A leucine on an exposed strand lay at the centre of the binding site on the target, a peptidase M78 domain-containing protein. The starting design, a 71-residue minibinder, enclosed it between its third helix and a short strand paired with the target's own.

Target sequence: MDKLDSFVENSKYAVIFDRRMPSGLAGLCVDDTILINEANNRKKQLQTLAEEIAHQETTVGDIAKQATIEQRQQEIRARRMAVRSLVTLDDLIAYNALGIDSIYEAAELSDVTVDFLQNALESYREKRGDIFTYKGFIFNLTHGLEIHRLR

Starting binder: SEPLRRELAETGFGPRMIASLARRVAAEFPDLSPAEQREIVARRVDELIGYMADVAVAKGKPPSSIRPHFP

Backbone model:
């Protein structure tokens, strides 16, 4: 099952793919319904869905609609959450177990663009630092993607 | 409806979104004059408003419950 199908099945939001959506929209959210532009390729559809789900989960009612600065901060947080939800640390560990240490191969397996993967790594660096441990592995993101199992 | 379309036009389209759309149109049609590019932007904004209004009607929801996601 590819990642887009999994996100749709696991979403608590109704997800509708709409071919009539104008090219100026990647998606549209109305309450608990997320509409995705069906004319976009599947990678863009997945990115849009993940960003919209993350935004819905970081939005706090009508208070979030009252201030432009707060709305912008919520969008930034949602983007960071979306990037991390599409490329998890568990995914990176799985790739390491398969002998994959290229950002190009990791992006292919994650079904995202190389730029998206690099943004995900940068997000983890901002959140956890250049070097950190997770589930018995050392992640060194100083110069790219480097993962080693702790002994 | 027209009151719904007007409300969407007033609340959903800030200068930043218009600037982003204008940049995409300029990249898509680099040989067109700025005036011609602005006409395309205007038409695309009208299409977006119409689509969002149609969705609002279909869902029975006010414009404030609709959040567009731009590329």
């Amino acid at each position: 099952m590819d990642k887009l199908d999994s996100f749709v099945e696991n979403s608590k939001y109704a997800v509708i793919f709409d071919r009539r959506m104008p090219s100026g929209l990647a998606g549209l959210c109305v309450d608990d319904t997320i509409l995705i532009n069906e004319a976009n390729n599947r990678k863009k559809q997945l990115q849009t869905l993940a960003e919209e789900i993350a935004h819905q989960e970081t939005t706090v009612g009508d208070i979030a609609k009252q201030a432009t600065i707060e709305q912008r901060q919520q969008e930034i947080r949602a983007r960071r959450m979306a990037v991390r939800s599409l490329v998890t640390l568990d995914d990176l560990i799985a790739y390491n177990a398969l002998g994959i240490d290229s950002i190009y191969e990791a992006a292919e397996l994650s079904d995202v663009t190389v730029d998206f993967l690099q943004n995900a790594l940068e997000s983890y660096r901002e959140k956890r630092g250049d070097i950190f441990t997770y589930k018995g592995f050392i992640f060194n993101l100083t110069h790219g993607l480097e993962i080693h199992r702790l002994r | 409806s027209e009151p719904l379309r007007r409300e969407l036009a007033e609340t959903g389209f800030g200068p930043r979104m218009i600037a982003s759309l204008a940049r995409r149109v300029a990249a898509e049609f680099p040989d067109l004059s700025p005036a011609e590019q602005r006409e395309i932007v205007a038409r695309r904004v009208d299409e977006l408003i119409g689509y969002m209004a149609d969705v609002a009607v279909a869902k029975g929801k006010p414009p404030s419950s609709i959040r567009p996601h731009f590329p």

Every structure and every effect on binding came from a predictive model's assessment of the interface, not from measurement. Each step mutated the incumbent, the best binder so far, and was compared with it.

## Step 1: positions 48 and 61

Leucine 48 to glutamate was paired with lysine 61 to histidine. Leu48 had rested against target Pro22, Gly24 and Leu25, while Lys61 formed a salt bridge with target Asp31. Predicted binding was about the same, so the start remained the incumbent. Both new residues kept the old neighbours, but the salt bridge was gone.

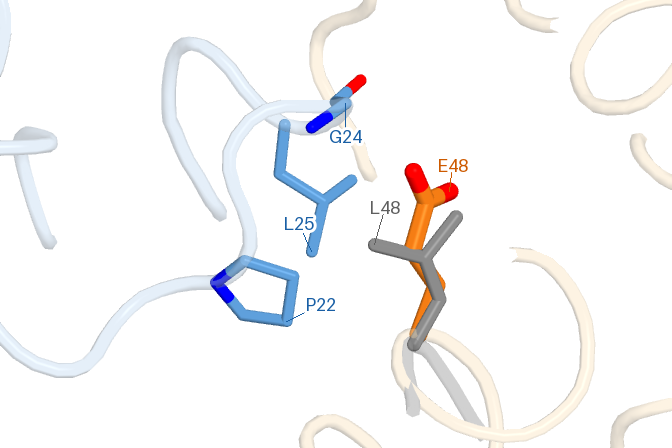
Leucine 48 (gray) to glutamate (orange), with target Pro22, Gly24 and Leu25 (blue). Dashes in these pictures mark polar contacts in a single prediction; the discussion ignores those that don't recur across predictions.

## Step 2: position 48

Leucine 48 to glutamate was tried alone, against the same target loop. It was predicted to improve binding and was carried forward. Glu48 touched the same residues, leaving the gain unexplained. Comparison with step 1 suggested that His61 had cancelled the benefit, perhaps by losing the salt bridge.

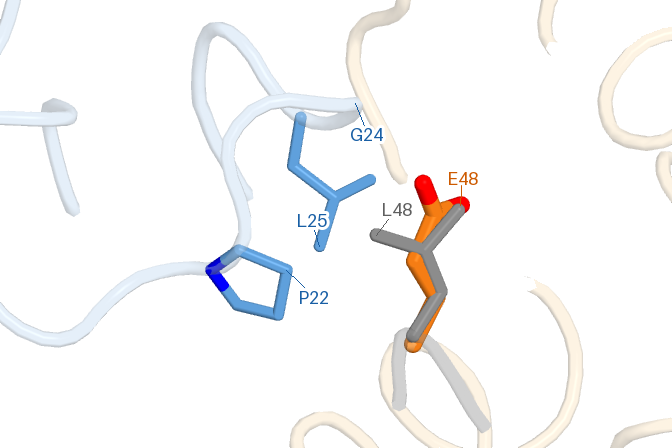
Leucine 48 to glutamate, beside target Pro22, Gly24 and Leu25.

## Step 3: positions 52, 69 and 70

The mutations were methionine 52 to leucine, histidine 69 to asparagine and phenylalanine 70 to tyrosine. Met52 had touched target Leu28, Phe70 target Leu25, and His69 had hydrogen-bonded to target Glu51 and Glu52. Predicted binding was far weaker. The binder could not be placed reliably, and no single mutation could be blamed.

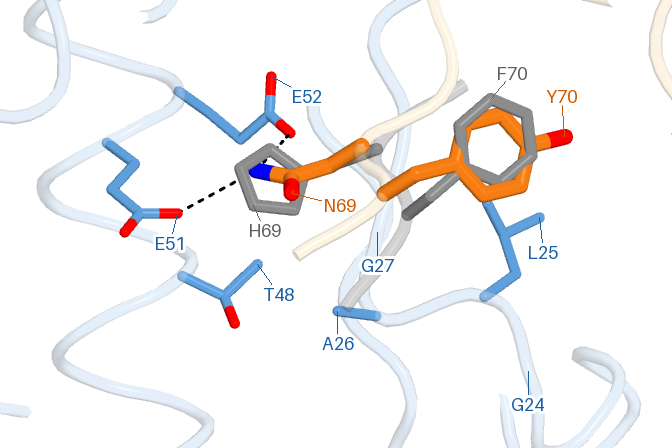
Histidine 69 to asparagine and phenylalanine 70 to tyrosine, near target Leu25, Glu51 and Glu52.

## Step 4: position 67

Arginine 67 to aspartate changed a strand residue that lay against target His55 and paired with target Glu52. This was predicted to impair binding. Asp67 kept the backbone bond to target Cys29 and hydrogen-bonded to target His55 and Gln56, but probably repelled the glutamate that arginine had attracted.

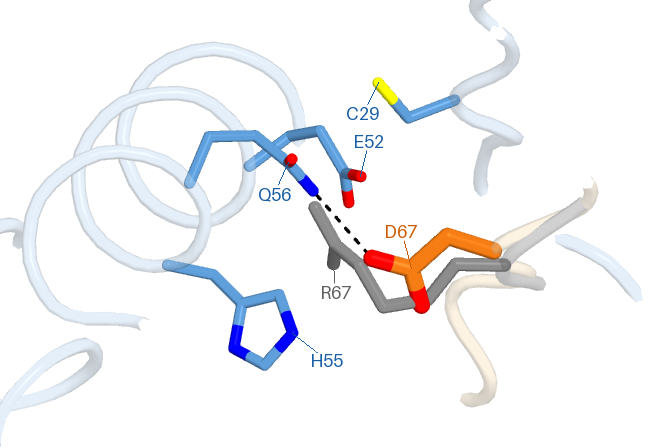
Arginine 67 to aspartate, with target Cys29, Glu52, His55 and Gln56.

## Step 5: position 51

Tyrosine 51 to tryptophan altered the third helix, where Tyr51 had hydrogen-bonded to target Asp18 and nestled among target Met21, Pro22, Leu25 and Leu28. Predicted binding became much weaker, with no dependable model of the complex. The larger ring, lacking a hydroxyl, probably suited this pocket poorly.

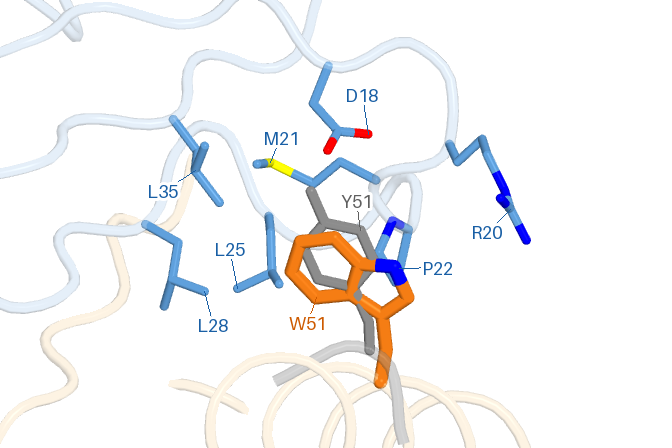
Tyrosine 51 to tryptophan, among target Asp18, Met21, Pro22 and Leu28.

## Step 6: position 66

Isoleucine 66 to serine removed a hydrophobic side chain from target Leu28 and Val30. Predicted binding hardly changed, and the incumbent stayed. Ser66 only grazed that surface, suggesting that this packing was dispensable.

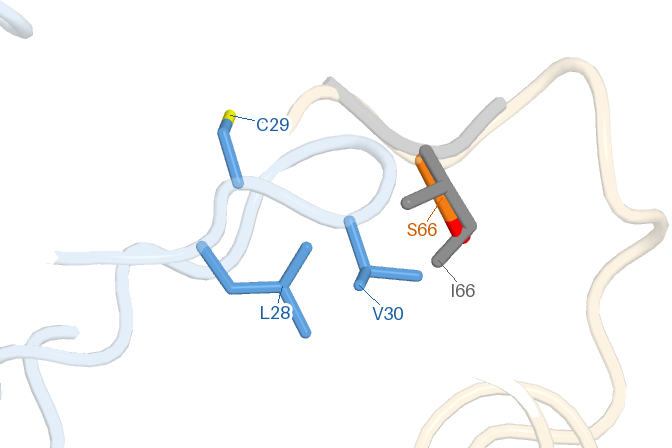
Isoleucine 66 to serine, over target Leu28, Cys29 and Val30.

## Step 7: positions 16, 66 and 69

Arginine 16 to glutamate, isoleucine 66 to leucine and histidine 69 to arginine came together. Arg16 had paired with target Glu75, Ile66 had covered target Leu28 and Val30, and His69 had bonded to target Glu51 and Glu52. Predicted binding stayed level, and none was kept. Glu16 had no steady partner and Leu66 touched only target Leu28, but Arg69 formed salt bridges with target Glu52 and Glu75, possibly offsetting any losses.

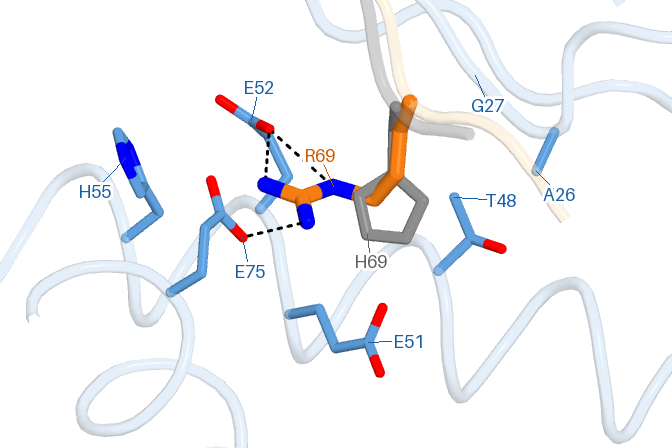
Histidine 69 to arginine, near target Glu51, Glu52 and Glu75.

## Step 8: position 59

Lysine 59 to methionine replaced a helix residue that touched target Val30 and hydrogen-bonded to target Thr33. Predicted binding was stronger, making this the incumbent. Met59 touched both without the hydrogen bond, and an uncharged chain probably suited their methyl groups better. Elsewhere, binder Val55 reached target Leu35, while binder Arg16 lost its salt bridge.

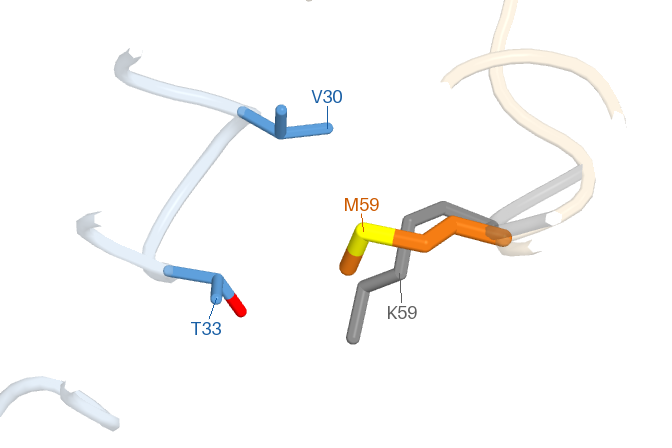
Lysine 59 to methionine at target Val30 and Thr33, with the old binder overlaid on the new pose.

## Step 9: positions 21 and 59

Leucine 21 to glutamate accompanied methionine 59 to leucine. Leu21 had made no steady contact, while Met59 had lain on target Val30 and Thr33. The pair was predicted to improve binding and was kept. Glu21 brushed target Gly24, and Leu59 retained only target Val30. The gain may have been indirect, since binder Arg16, Arg24 and Glu47 picked up contacts with target Glu75, Ser23 and Pro22, respectively.

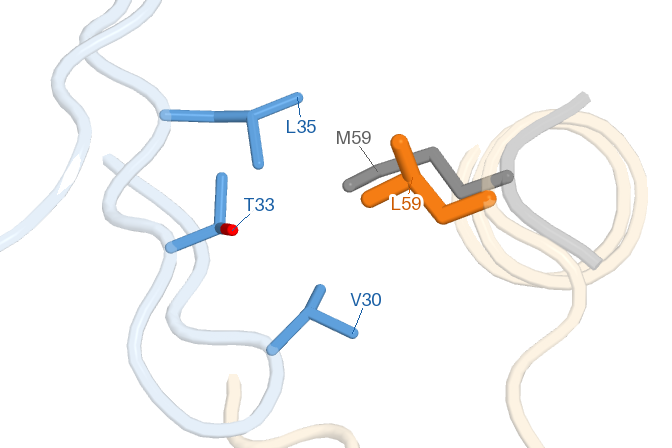
Methionine 59 to leucine near target Val30, Thr33 and Leu35, with the old binder overlaid on the new pose.

## Step 10: positions 24, 52 and 69

This step combined arginine 24 to asparagine, methionine 52 to valine and histidine 69 to asparagine. Arg24 had bonded to target Ser23, Met52 had touched target Leu28, and His69 had lain against target Thr48, Glu51 and Glu52. Predicted binding weakened sharply. Asn24 lost its partner, and Asn69 kept its hydrogen bonds but left target Thr48. Val52 still met target Leu28, though binder Tyr51 no longer did. These losses may have added up.

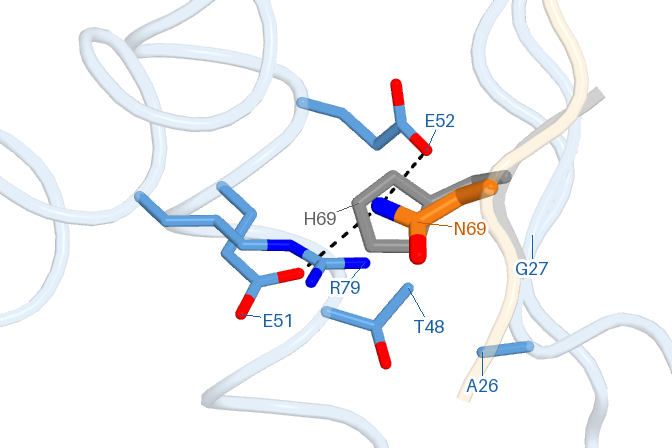
Histidine 69 to asparagine, with target Thr48, Glu51 and Glu52.

## Step 11: position 69

Histidine 69 to isoleucine removed the ring that bonded to target Glu51 and Glu52. Predicted binding was essentially unchanged, and His69 stayed. Ile69 kept the backbone bonds to target Ala26 and Gly27 and leaned on target Leu28 and Thr48. Packing could apparently stand in for the side-chain hydrogen bonds.

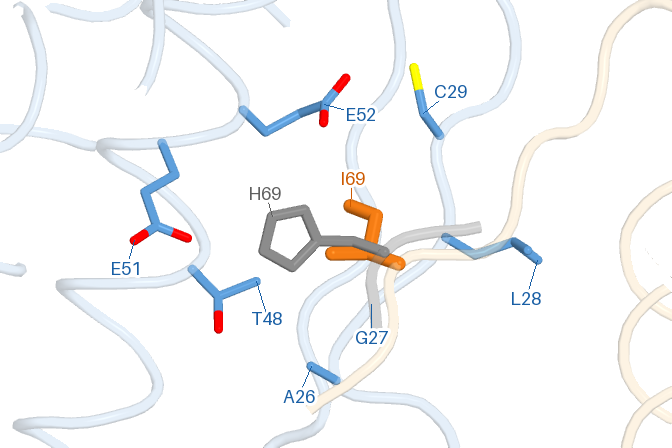
Histidine 69 to isoleucine, beside target Ala26, Gly27, Leu28 and Thr48.

## Step 12: positions 21 and 51

Glutamate 21 to leucine came with tyrosine 51 to histidine. Glu21 had skimmed target Gly24, and Tyr51 had filled the pocket between target Asp18 and Leu28. Together they were predicted to impair binding severely. Leu21 made no steady contact, and His51 bonded to target Asp18 but missed target Leu28. Binder His69 also lost its backbone bond to target Ala26. An underfilled pocket was plausible, though neither mutation was isolated.

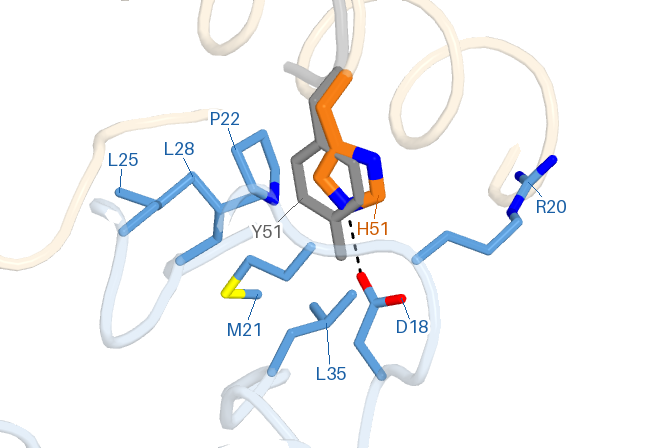
Tyrosine 51 to histidine, among target Asp18, Met21, Pro22 and Leu28.

## Step 13: position 16

Arginine 16 to isoleucine removed a charge that paired with target Glu75 but sat near target Arg72. Predicted binding was similar, and the incumbent stood. Ile16 scarcely reached target Gln71, suggesting that the salt bridge was worth little overall.

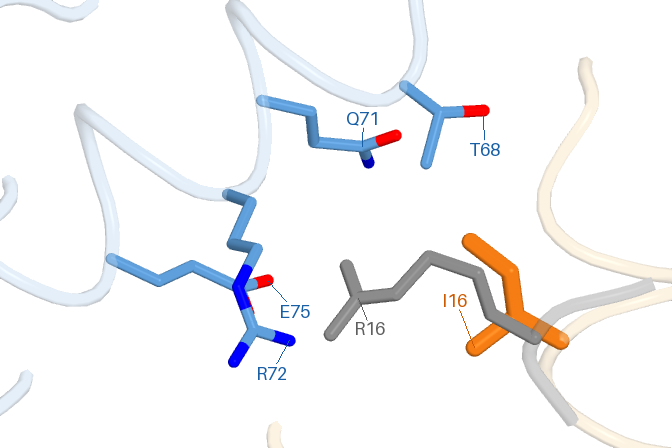
Arginine 16 to isoleucine, near target Gln71, Arg72 and Glu75.

## Step 14: positions 47, 67 and 71

The mutations were glutamate 47 to valine, arginine 67 to valine and proline 71 to tryptophan. Glu47 had touched target Pro22, Pro71 target Gly24, and Arg67 target Cys29, Glu52 and His55. Weaker binding was predicted. Val47 kept its contact and Trp71 reached target Asn40 and Lys44, but Val67 retained only its backbone bond. As in step 4, losing the arginine was a likely contributor.

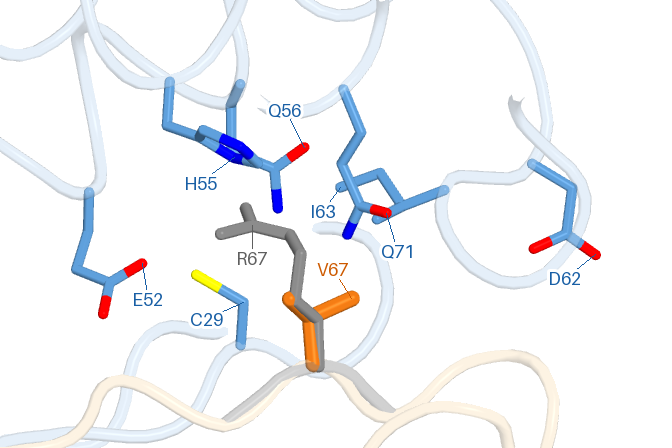
Arginine 67 to valine, with target Cys29, Glu52 and His55.

## Step 15: positions 48, 56 and 59

Glutamate 48 to leucine, alanine 56 to leucine and leucine 59 to methionine all fell in the third helix. Glu48 had touched target Pro22, Gly24 and Leu25, Leu59 target Val30, and Ala56 nothing steadily. The set was predicted to improve binding and became the incumbent. Leu48 kept the loop contacts, Leu56 grazed target Val30, Met59 regained target Thr33, and binder Tyr51 and Pro71 returned to target Leu25. Better overall packing may have helped, but the opposite changes at 48 and 59 had featured in earlier gains, so credit could not be assigned.

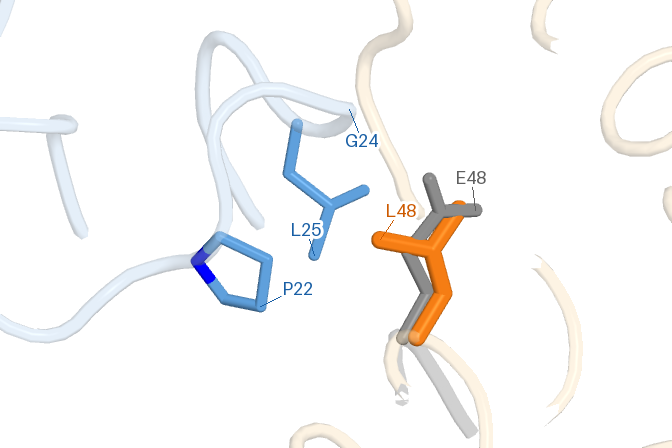
Glutamate 48 to leucine, against target Pro22, Gly24 and Leu25.

## Step 16: position 16

Arginine 16 to serine shortened the partner of target Glu75. Predicted binding barely moved, and Arg16 was retained. Ser16 made no lasting contact, again implying a dispensable salt bridge.

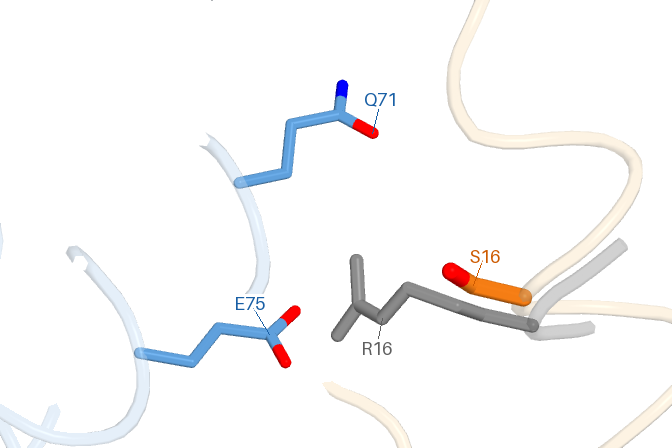
Arginine 16 to serine, near target Gln71 and Glu75.

## Step 17: position 14

Glycine 14 to leucine changed a second-helix position with no steady target contact. No appreciable change in binding was predicted, and the mutation was dropped. Leu14 also stayed clear of the target, and new polar contacts elsewhere apparently added little.

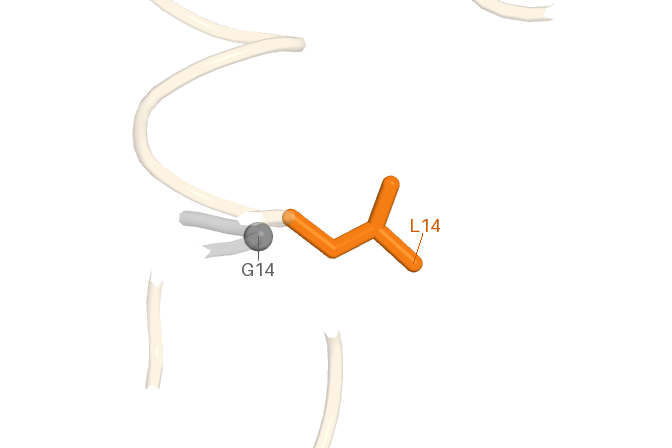
Glycine 14 to leucine, with no target residue close enough to draw.

## Step 18: positions 21, 52 and 69

Glutamate 21 to glutamine joined methionine 52 to leucine and histidine 69 to arginine. Glu21 had brushed target Gly24, Met52 had covered target Leu28, and His69 had bonded to target Glu51 and Glu52. The combination was predicted to impair binding. Gln21 bonded to the backbone of target Gly24, and Arg69 gained salt bridges but approached the like charge of target Arg79. Leu52 only skimmed target Leu28, which binder Tyr51 and Val55 also left. Since Arg69 had been tolerated in step 7, lost packing seemed the likelier cause.

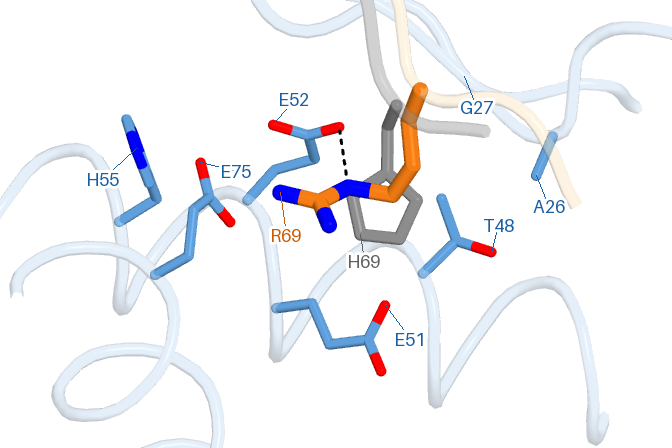
Histidine 69 to arginine, with target Thr48, Glu51, Glu52 and Glu75.

## The resulting design

The best design came from step 15, with far stronger predicted binding than the start. Its net mutations were leucine 21 to glutamate, alanine 56 to leucine and lysine 59 to methionine.

Final binder: SEPLRRELAETGFGPRMIASEARRVAAEFPDLSPAEQREIVARRVDELIGYMADVLVAMGKPPSSIRPHFP

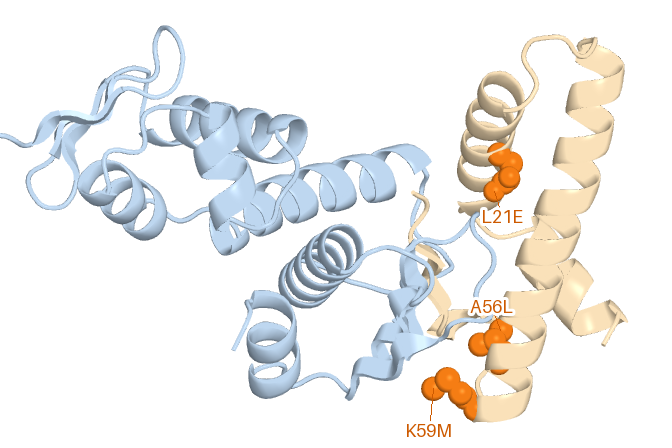
The final complex, with the target pale blue, the binder pale orange and side chains that differ from the start as orange spheres.

The predictions favored a binder strand paired through positions 67 and 69 with target Ala26, Gly27 and Cys29, alongside a helix covering target Leu25, Leu28 and Val30. The clearest side-chain preferences were tyrosine at binder position 51, combining ring packing with a bond to target Asp18, and arginine at 67, facing target Glu52. A hydrophobic residue suited position 59, and lysine was preferred to histidine at 61. Binder positions 14, 16 and 66 were permissive, 48 accepted leucine or glutamate, and 69 accepted histidine or isoleucine.

The changes to avoid were tryptophan, and probably histidine, at 51, and an acid at 67. Replacements of binder Met52 and asparagine at 69 also warranted caution: they always accompanied weaker predicted binding, although neither was tried alone.